A nanobody against ribonuclease P protein component 4

A phenylalanine in a surface loop was the most distinctive residue of this site on ribonuclease P protein component 4 from a Thermoplasmatota archaeon. A histidine sat next to it, a proline and an isoleucine lay nearby, and a largely polar stretch of helix and turn formed the other side. All structures and binding outcomes described here were computed, and none was measured.

Target sequence: MARRVKKKVQQQIGEKRINRLFTVAKHQAKQGNIDYANNATRIARRIAMKTTQSLPKHYKHLLCKHCHHYLYPPITCRTRIDNGMKTITCFHCQKHSRYPYKPRK

Starting nanobody, numbered sequentially along the chain: QVQLVESGGGLVQPGGSLRLSCAASRSVSSFLLYGWYRQAPGKERESVASHTKGSPPWYADSVKGRFTISRDNAKNTVYLQMNSLKPEDTAVYYCTTLLSPTNKLSWGQGTQVTVSS

A model of the two together, with the target as the first chain:
């Protein structure tokens, strides 16, 4: 009982901290402080790991799947959509990531 | 590791034009990204225009249609052509670049643009 309650509380606190860190990352990237944005999301990833949580999918898509740096088009990455596929080129590691893309009509 | 020096700022009346230049200490053809930020007094910095290899130039909505980013590889220079200037464009303008797989933009020292009658 007590051990499970503490873990759930820790996960709730971690989730709130993760949300704030991604807000900070967006703000810093918009201002050109790319290293600060990367540091904020690195801390968010560490929180998720320590609390045995997965990052929400919409935050996972803001990180390069190769180097985990923050993706903020057009400053830190390039996004291209072609024939149902989304290709992201990360400027930090210069690797390409491809995802299925399903436009909503 | 790259030095960027802006020039071409100054005082101009509303509706006027200015061309900002950014001289680079390395070949601008090697830049992964080059761009311009601006910061008005009491406001946060904002990206105004940027260009990466393989993509069209990007512009902030507030300047789209009035500003044009370009480069001259032979002169190792990046430009920002600013037309139809408004008082809201008053700011210090900074040239920026991302040279290689670092996670940090390089910044110039800035050039003042003042749009006032």
């Amino acid at each position: 009982m007590a051990r499970r309650v503490k873990k759930k509380v820790q996960q709730q606190i971690g989730e709130k901290r993760i949300n704030r860190l991604f807000t900070v990352a967006k703000h810093q990237a918009k201002q050109g402080n790319i290293d600060y944005a990367n540091n904020a999301t690195r801390i968010a990833r560490r929180i998720a790991m320590k609390t045995t949580q997965s990052l929400p999918k919409h935050y996972k898509h803001l990180l390069c799947k190769h180097c985990h740096h923050y993706l903020y088009p057009p400053i830190t990455c390039r996004t291209r959509i072609d024939n149902g596929m989304k290709t992201i080129t990360c400027f930090h590691c210069q690797k390409h990531s491809r995802y299925p893309y399903k436009p909503r009509k | 590791q790259v030095q960027l020096v802006e020039s071409g700022g100054g005082l101009v009346q509303p509706g006027g034009s200015l061309r900002l230049s950014c001289a680079a200490s390395r070949s601008v053809s090697s830049f992964l990204l080059y761009g311009w930020y601006r910061q008005a007094p009491g406001k946060e910095r904002e990206s105004v225009a940027s260009h990466t290899k393989g993509s069209p130039p990007w512009y902030a909505d507030s300047v789209k249609g009035r500003f044009t980013i370009s480069r001259d590889n032979a002169k190792n220079t990046v430009y920002l052509q600013m037309n139809s200037l408004k008082p809201e464009d008053t700011a210090v303008y900074y040239c920026t670049t991302l040279l290689s797989p670092t996670n940090k933009l390089s910044w110039g020292q800035g050039t003042q643009v003042t749009v006032s009658s």

In the starting model, the binder's Leu32, Thr52 and Leu98 gathered around target Phe91, while Leu33 met Ile75, Trp58 met Pro74 and Asn103 met His92. The CDR2 backbone hydrogen-bonded to target Arg78 and Arg80. Framework residues Tyr37, Glu44, Arg45 and Trp107, with Leu105 of CDR3, covered the target's surface from His27 to Ile34. Each mutant was made from, and compared with, the best design up to that point, called the current lead.

The predicted effect of S30T on binding, judged against the starting design, was an improvement. Neither serine nor threonine at this CDR1 position kept a steady contact with the target, so the contacts did not explain the gain. The branched threonine may have helped to settle the loop. S30T was carried forward.

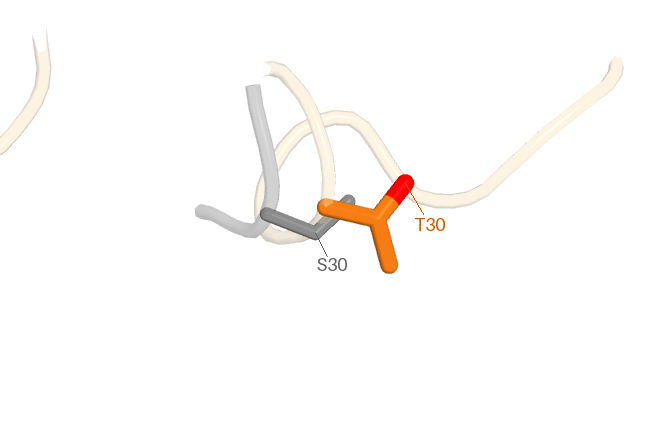
The S30T site, with no target residue close enough to draw; in close-ups the old side chain is gray, the new one orange and target residues blue. Dashes in these pictures mark polar contacts in a single prediction; the text follows the consensus of the predictions, so the two can differ.

For the P101I mutant, the predicted verdict was a severely impaired binder. Pro101 in CDR3 had only grazed target Phe91 and His92, yet with isoleucine the nanobody could not be placed reliably. Proline restricts the backbone, so its value probably lay in shaping the loop.

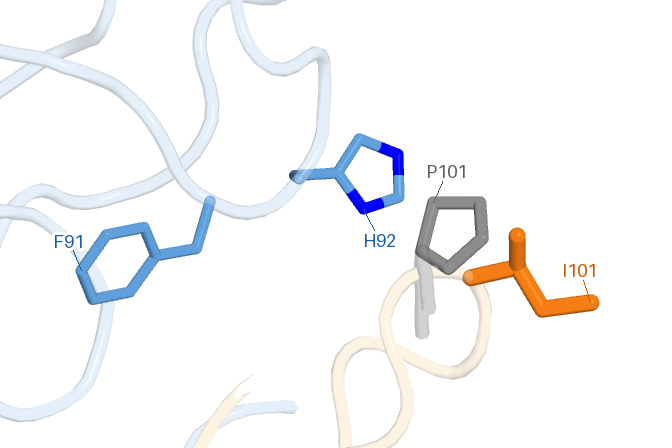
P101I beside target Phe91 and His92.

The S55G mutant's affinity was estimated to be lower than that of the current lead. Ser55 in CDR2 had lightly touched target Arg78, and the glycine version had no dependable binding position. Added flexibility may have unsettled a loop that bonded to the target through its backbone.

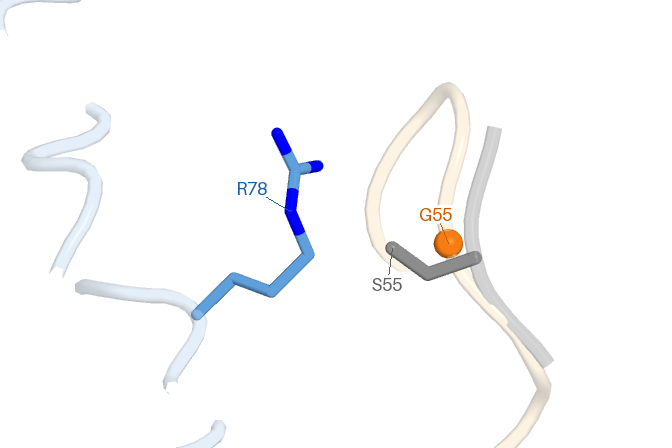
S55G beside target Arg78.

The modelled effect of P101A was a reduction in binding, and the arrangement of the complex became uncertain. Alanine was unlikely to crowd target Phe91 or His92, so bulk alone was a poor explanation for the sensitivity of this position. Both replacements fitted the idea that CDR3 needed proline's constrained backbone.

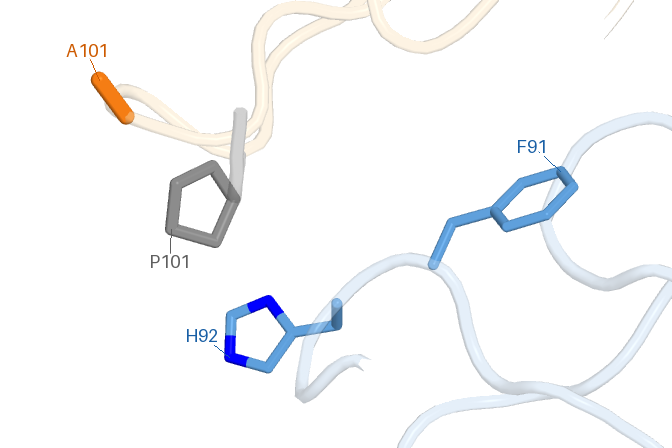
P101A beside target Phe91 and His92.

L32F/P101Y/K104L was predicted to be a severely impaired binder. In the current lead, Leu32 of CDR1 had brushed target Phe91 and Gln94, Pro101 had skirted Phe91 and His92, and Lys104 of CDR3 had rested against Asp35, an acidic partner suited to its positive charge. The mutant had no trustworthy placement. Losing the proline might have been enough, so little could be concluded about the other two mutations.

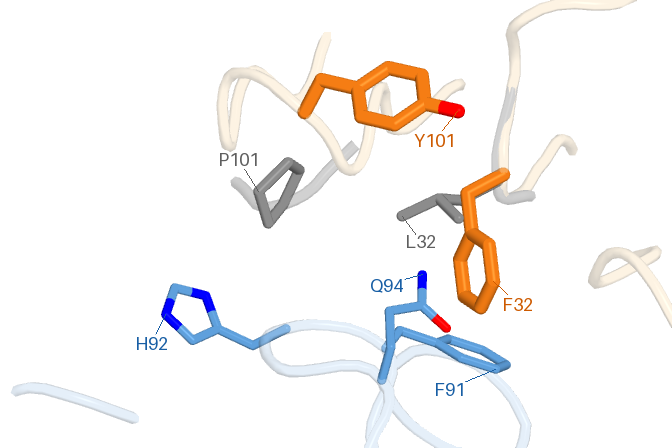
The L32F/P101Y part of the mutant, with target Phe91, His92 and Gln94.

The affinity of L32N/T52W/N103Q was estimated to fall below the current lead's, and its contacts could not be read with confidence. It put a polar group where Leu32 had approached target Phe91 and a bulky ring where Thr52 of CDR2 had leaned on that same residue. It also lengthened Asn103 of CDR3, which had hydrogen-bonded to target His69 and His92. Any of these could have contributed.

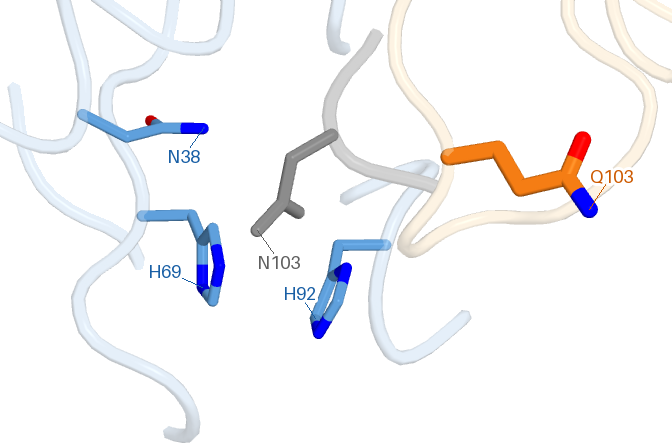
The N103Q part of the mutant, with target Asn38, His69 and His92.

The effect of N103R on computed binding was a reduction. Asparagine's short amide had bonded to target His69 and His92, whereas arginine left the binding position unresolved. A long, positive side chain probably fitted that spot poorly, even with the target's acidic Asp35 nearby.

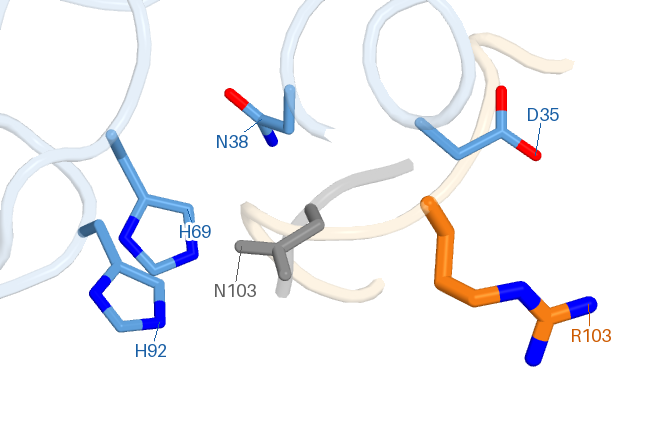
N103R among target Asp35, Asn38, His69 and His92.

For T102N, the model's verdict was a much poorer binder. Thr102 in CDR3 had made only glancing contact with target His92, and the mutant could not be positioned with confidence. So faint a contact did not account for the loss. Asparagine has distinctive backbone preferences and may have altered the turn following Pro101.

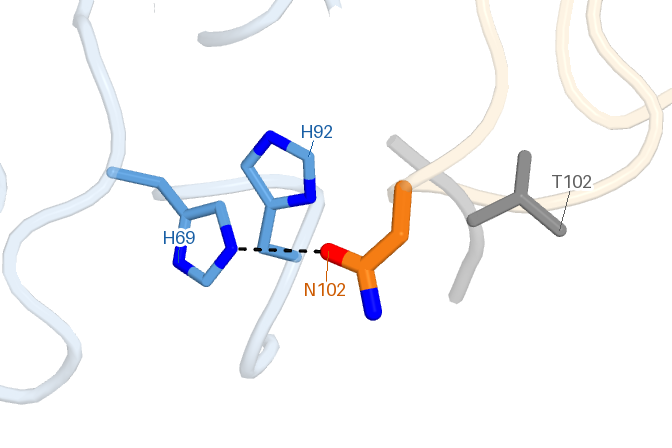
T102N near target His69 and His92.

The L33A mutant's estimated affinity was far below that of the current lead. Leu33 in CDR1 had lain against both Ile75 and Phe91 of the target, and with alanine no reliable complex emerged. A methyl group was presumably too short to fill the space between these hydrophobic side chains.

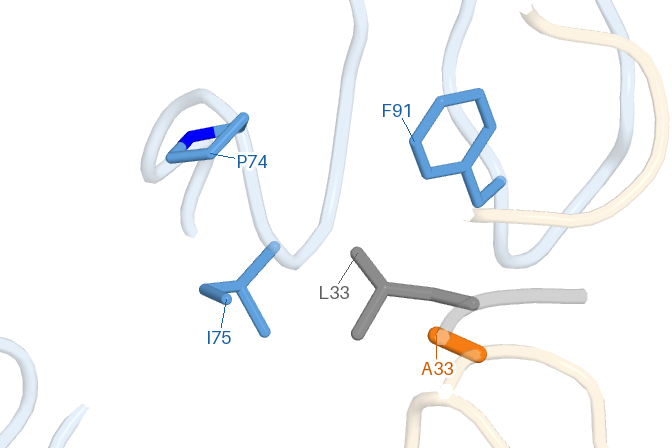
L33A with target Pro74, Ile75 and Phe91.

The predicted effect of S50R was a large reduction in binding. The small Ser50 of CDR2 had just reached target Pro74 and Ile75, and the arginine mutant found no convincing placement. This nonpolar patch probably offered neither room for arginine nor a partner for its charge.

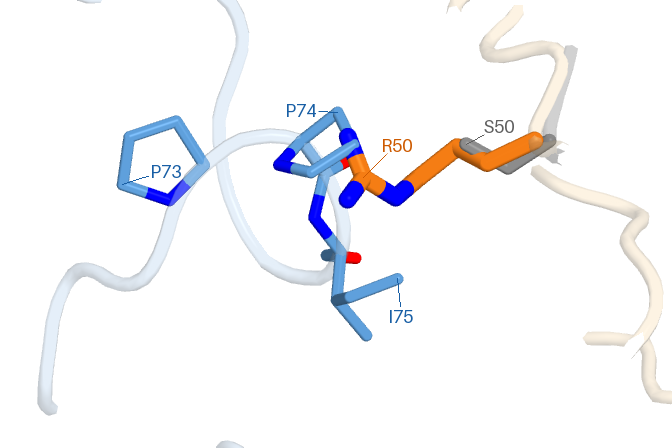
S50R facing target Pro73, Pro74 and Ile75.

W58Y was judged by the model to be a severely impaired binder. Trp58 in CDR2 had rested on target Pro74, a common pairing of an aromatic face with a proline ring. With tyrosine the binding position became uncertain. Keeping an aromatic ring was evidently not sufficient, although the contacts did not show why.

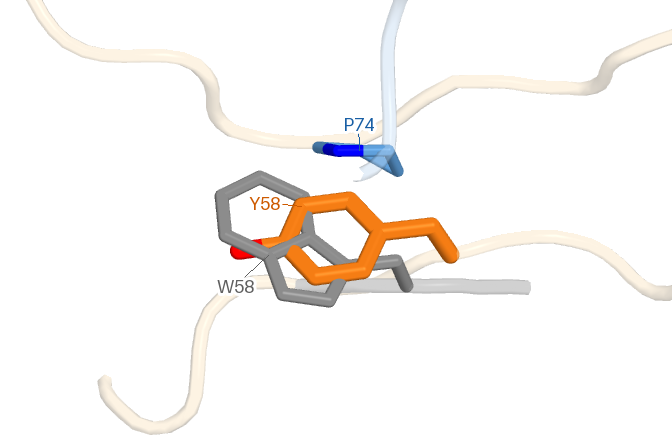
W58Y beside target Pro74.

The L98Y mutant's affinity was estimated to be higher than the current lead's. Tyrosine at this CDR3 position kept the contact that leucine had made with target Phe91. Further along the loop, the backbone of Thr102 gained a hydrogen bond to target His92, and Asn103 gained one to Asn38. The broad ring may have fitted Phe91 better and so seated the whole loop more favorably. L98Y joined S30T in the current lead.

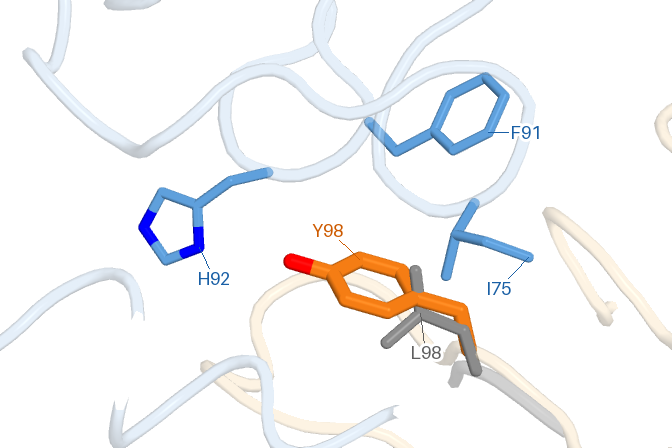
L98Y with target Ile75, Phe91 and His92.

The modelled effect of Y98Q was a steep reduction in binding. Where tyrosine had pressed against target Phe91, glutamine gave no dependable interface. Leucine and tyrosine both offered substantial nonpolar surface, which suggested that a flexible polar amide was a poor cover for the phenyl ring.

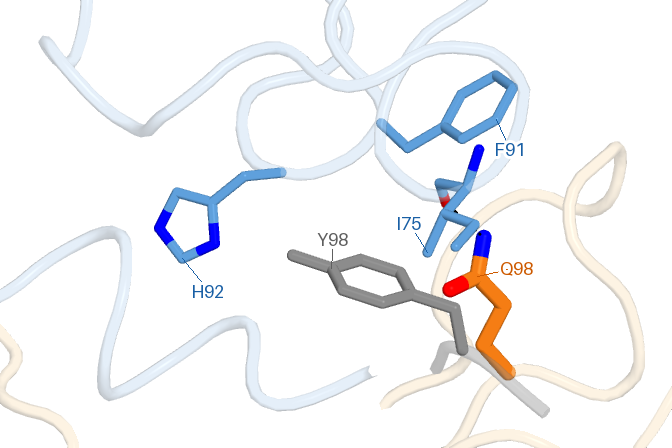
Y98Q with target Ile75, Phe91 and His92.

For L33M, the predicted verdict was an improved binder. Methionine touched target Ile75 and Phe91 as leucine had, and its longer, unbranched chain may have fitted between them more closely. The gain came despite the loss of hydrogen bonds from the Gly54 backbone to target Arg80 and from Asn103 to His69, so neither appeared essential. L33M was added to the current lead.

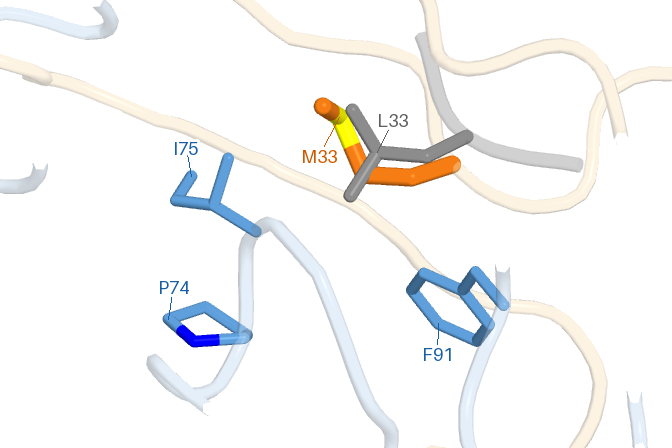
L33M with target Pro74, Ile75 and Phe91.

The affinity of L105I was estimated to be far lower than that of the current lead. Isoleucine at this CDR3 position met the same target residues as leucine, namely Gly32, Ile34 and Ile75, and the Gly54 bond to Arg80 returned. However, Tyr98 lost contact with target Thr76, Ser100 lost its hydrogen bond to Gln94, and the Thr102 backbone lost its bond to His92. Branching closer to the backbone seemed to have shifted CDR3, at a cost well beyond the mutated residue.

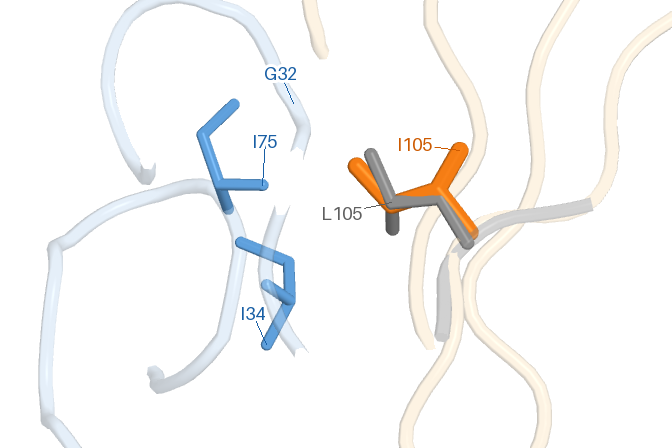
L105I against target Gly32, Ile34 and Ile75.

The effect of L105K on predicted binding was a large reduction. Leucine had occupied the nonpolar surface formed by target Gly32, Ile34 and Ile75, and with lysine the nanobody had no clear position. Burying a charge there was probably costly. Together, the two replacements suggested a need for both leucine's shape and its hydrophobicity.

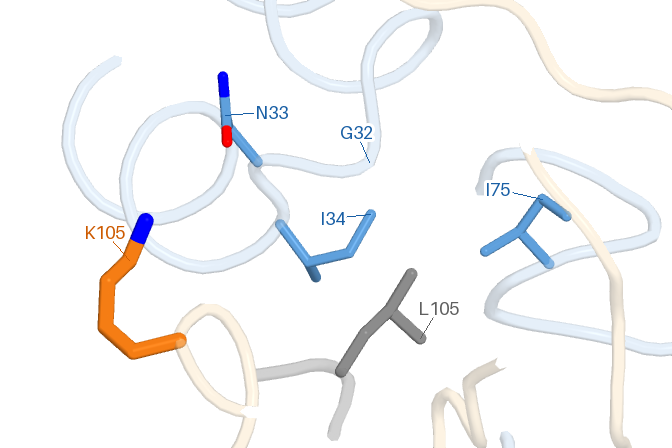
L105K with target Gly32, Asn33, Ile34 and Ile75.

T52I was predicted to be an impaired binder. Isoleucine kept threonine's contact with target Phe91 and also reached Pro74 and Arg78. Elsewhere, Tyr37 parted from target Ile75, Tyr98 parted from His92, and Ser100 lost a hydrogen bond to the Phe91 backbone. The larger side chain may have wedged the partners apart, gaining local contact at the expense of overall fit.

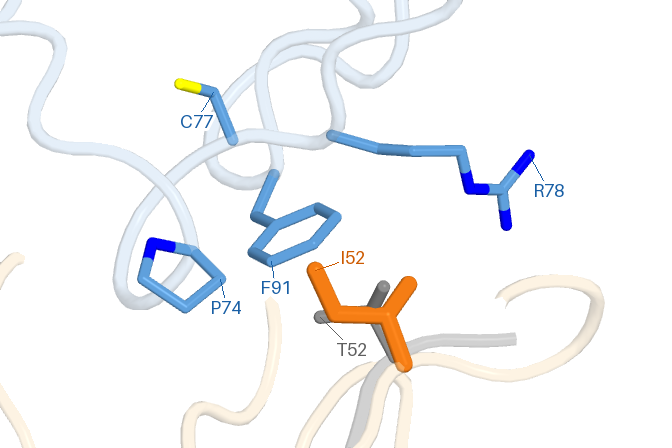
T52I among target Pro74, Cys77, Arg78 and Phe91.

The estimated affinity of T52P/W58E/T102S was higher than the current lead's. Pro52 touched target Pro74 as well as Phe91, Glu58 stayed against Pro74 in place of tryptophan, and Ser102 preserved the backbone hydrogen bond to His92. Compact proline may have filled its space without the crowding suspected for isoleucine, and glutamate may have suited a generally basic target. No mutation was tested alone, so none could take the credit, but position 58 clearly did not require a ring in this combination. All three were carried forward.

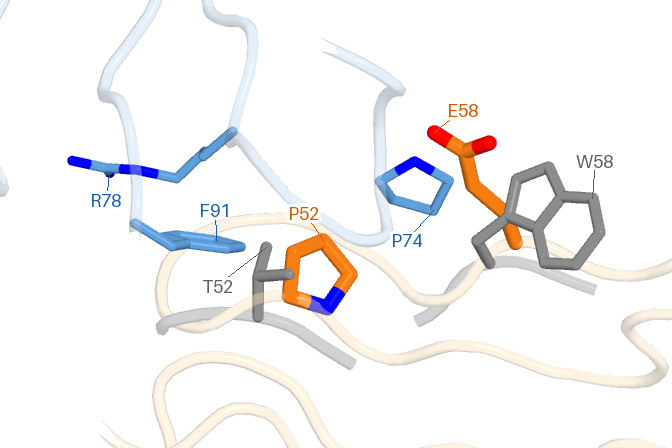
The T52P/W58E part of the mutant, with target Pro74, Arg78 and Phe91.

The predicted effect of S102R on binding was about neutral. Arginine kept the hydrogen bond to target His92, as was reasonable for a bond made through the backbone. Tolerance of so large a residue argued against size as the cause of the earlier loss with asparagine, though the surrounding sequence had since changed. Ser102 was retained.

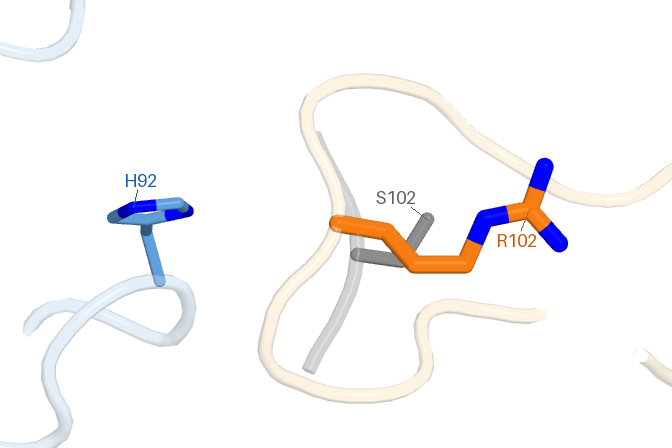
S102R beside target His92.

The best design overall was S30T/L33M/T52P/W58E/L98Y/T102S. It had a confidently modelled interface and was predicted to bind far better than the starting nanobody.

Final sequence: QVQLVESGGGLVQPGGSLRLSCAASRSVSTFLMYGWYRQAPGKERESVASHPKGSPPEYADSVKGRFTISRDNAKNTVYLQMNSLKPEDTAVYYCTTYLSPSNKLSWGQGTQVTVSS

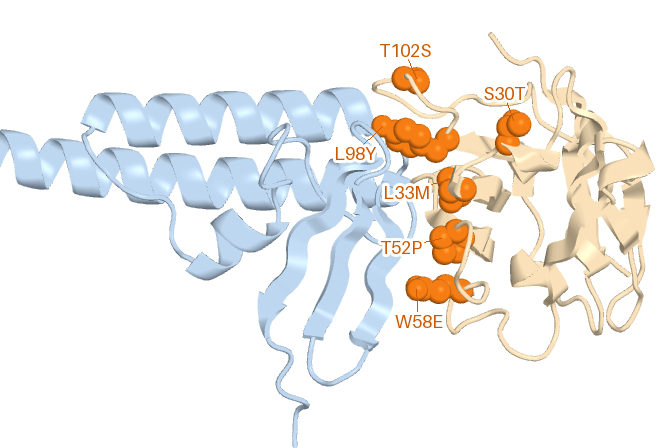
The final complex, with the target pale blue, the binder pale orange and the side chains that differ from the start shown as orange spheres.

The predictions favored a binder that enclosed the target's Phe91 and Ile75 with well-fitted, largely nonpolar side chains. Methionine at binder position 33 spanned both, tyrosine at 98 covered Phe91 while reaching Thr76 and His92, and leucine at 105 joined Ile75 to Gly32 and Ile34. Leu32 and a compact residue at 52 completed the surroundings of Phe91, with Pro52 and Glu58 supported only in combination with Ser102.

Around that core, the models favored keeping Pro101 and Asn103 in CDR3, serine at 50 and 55, and threonine at 30. The final polar contacts included Ser100 to target Gln94, the backbone of residue 102 to His92, and the Lys53 backbone to Arg78. Framework Glu44 bonded to target His27 and Arg45 to Gln31 and Asn33, with Tyr37 and Trp107 covering Gly32, though none of these framework residues was varied.

The predictions disfavored shortening residue 33 to alanine, placing a polar amide at 98, or putting a long, positive side chain at 50, 103 or 105. They also went against seemingly mild substitutions: isoleucine at 52 or 105, tyrosine at 58 and asparagine at 102. Added local contact was not enough in these models, which favored side chains that left CDR3 seated against the target's Phe91, His92 and Gln94.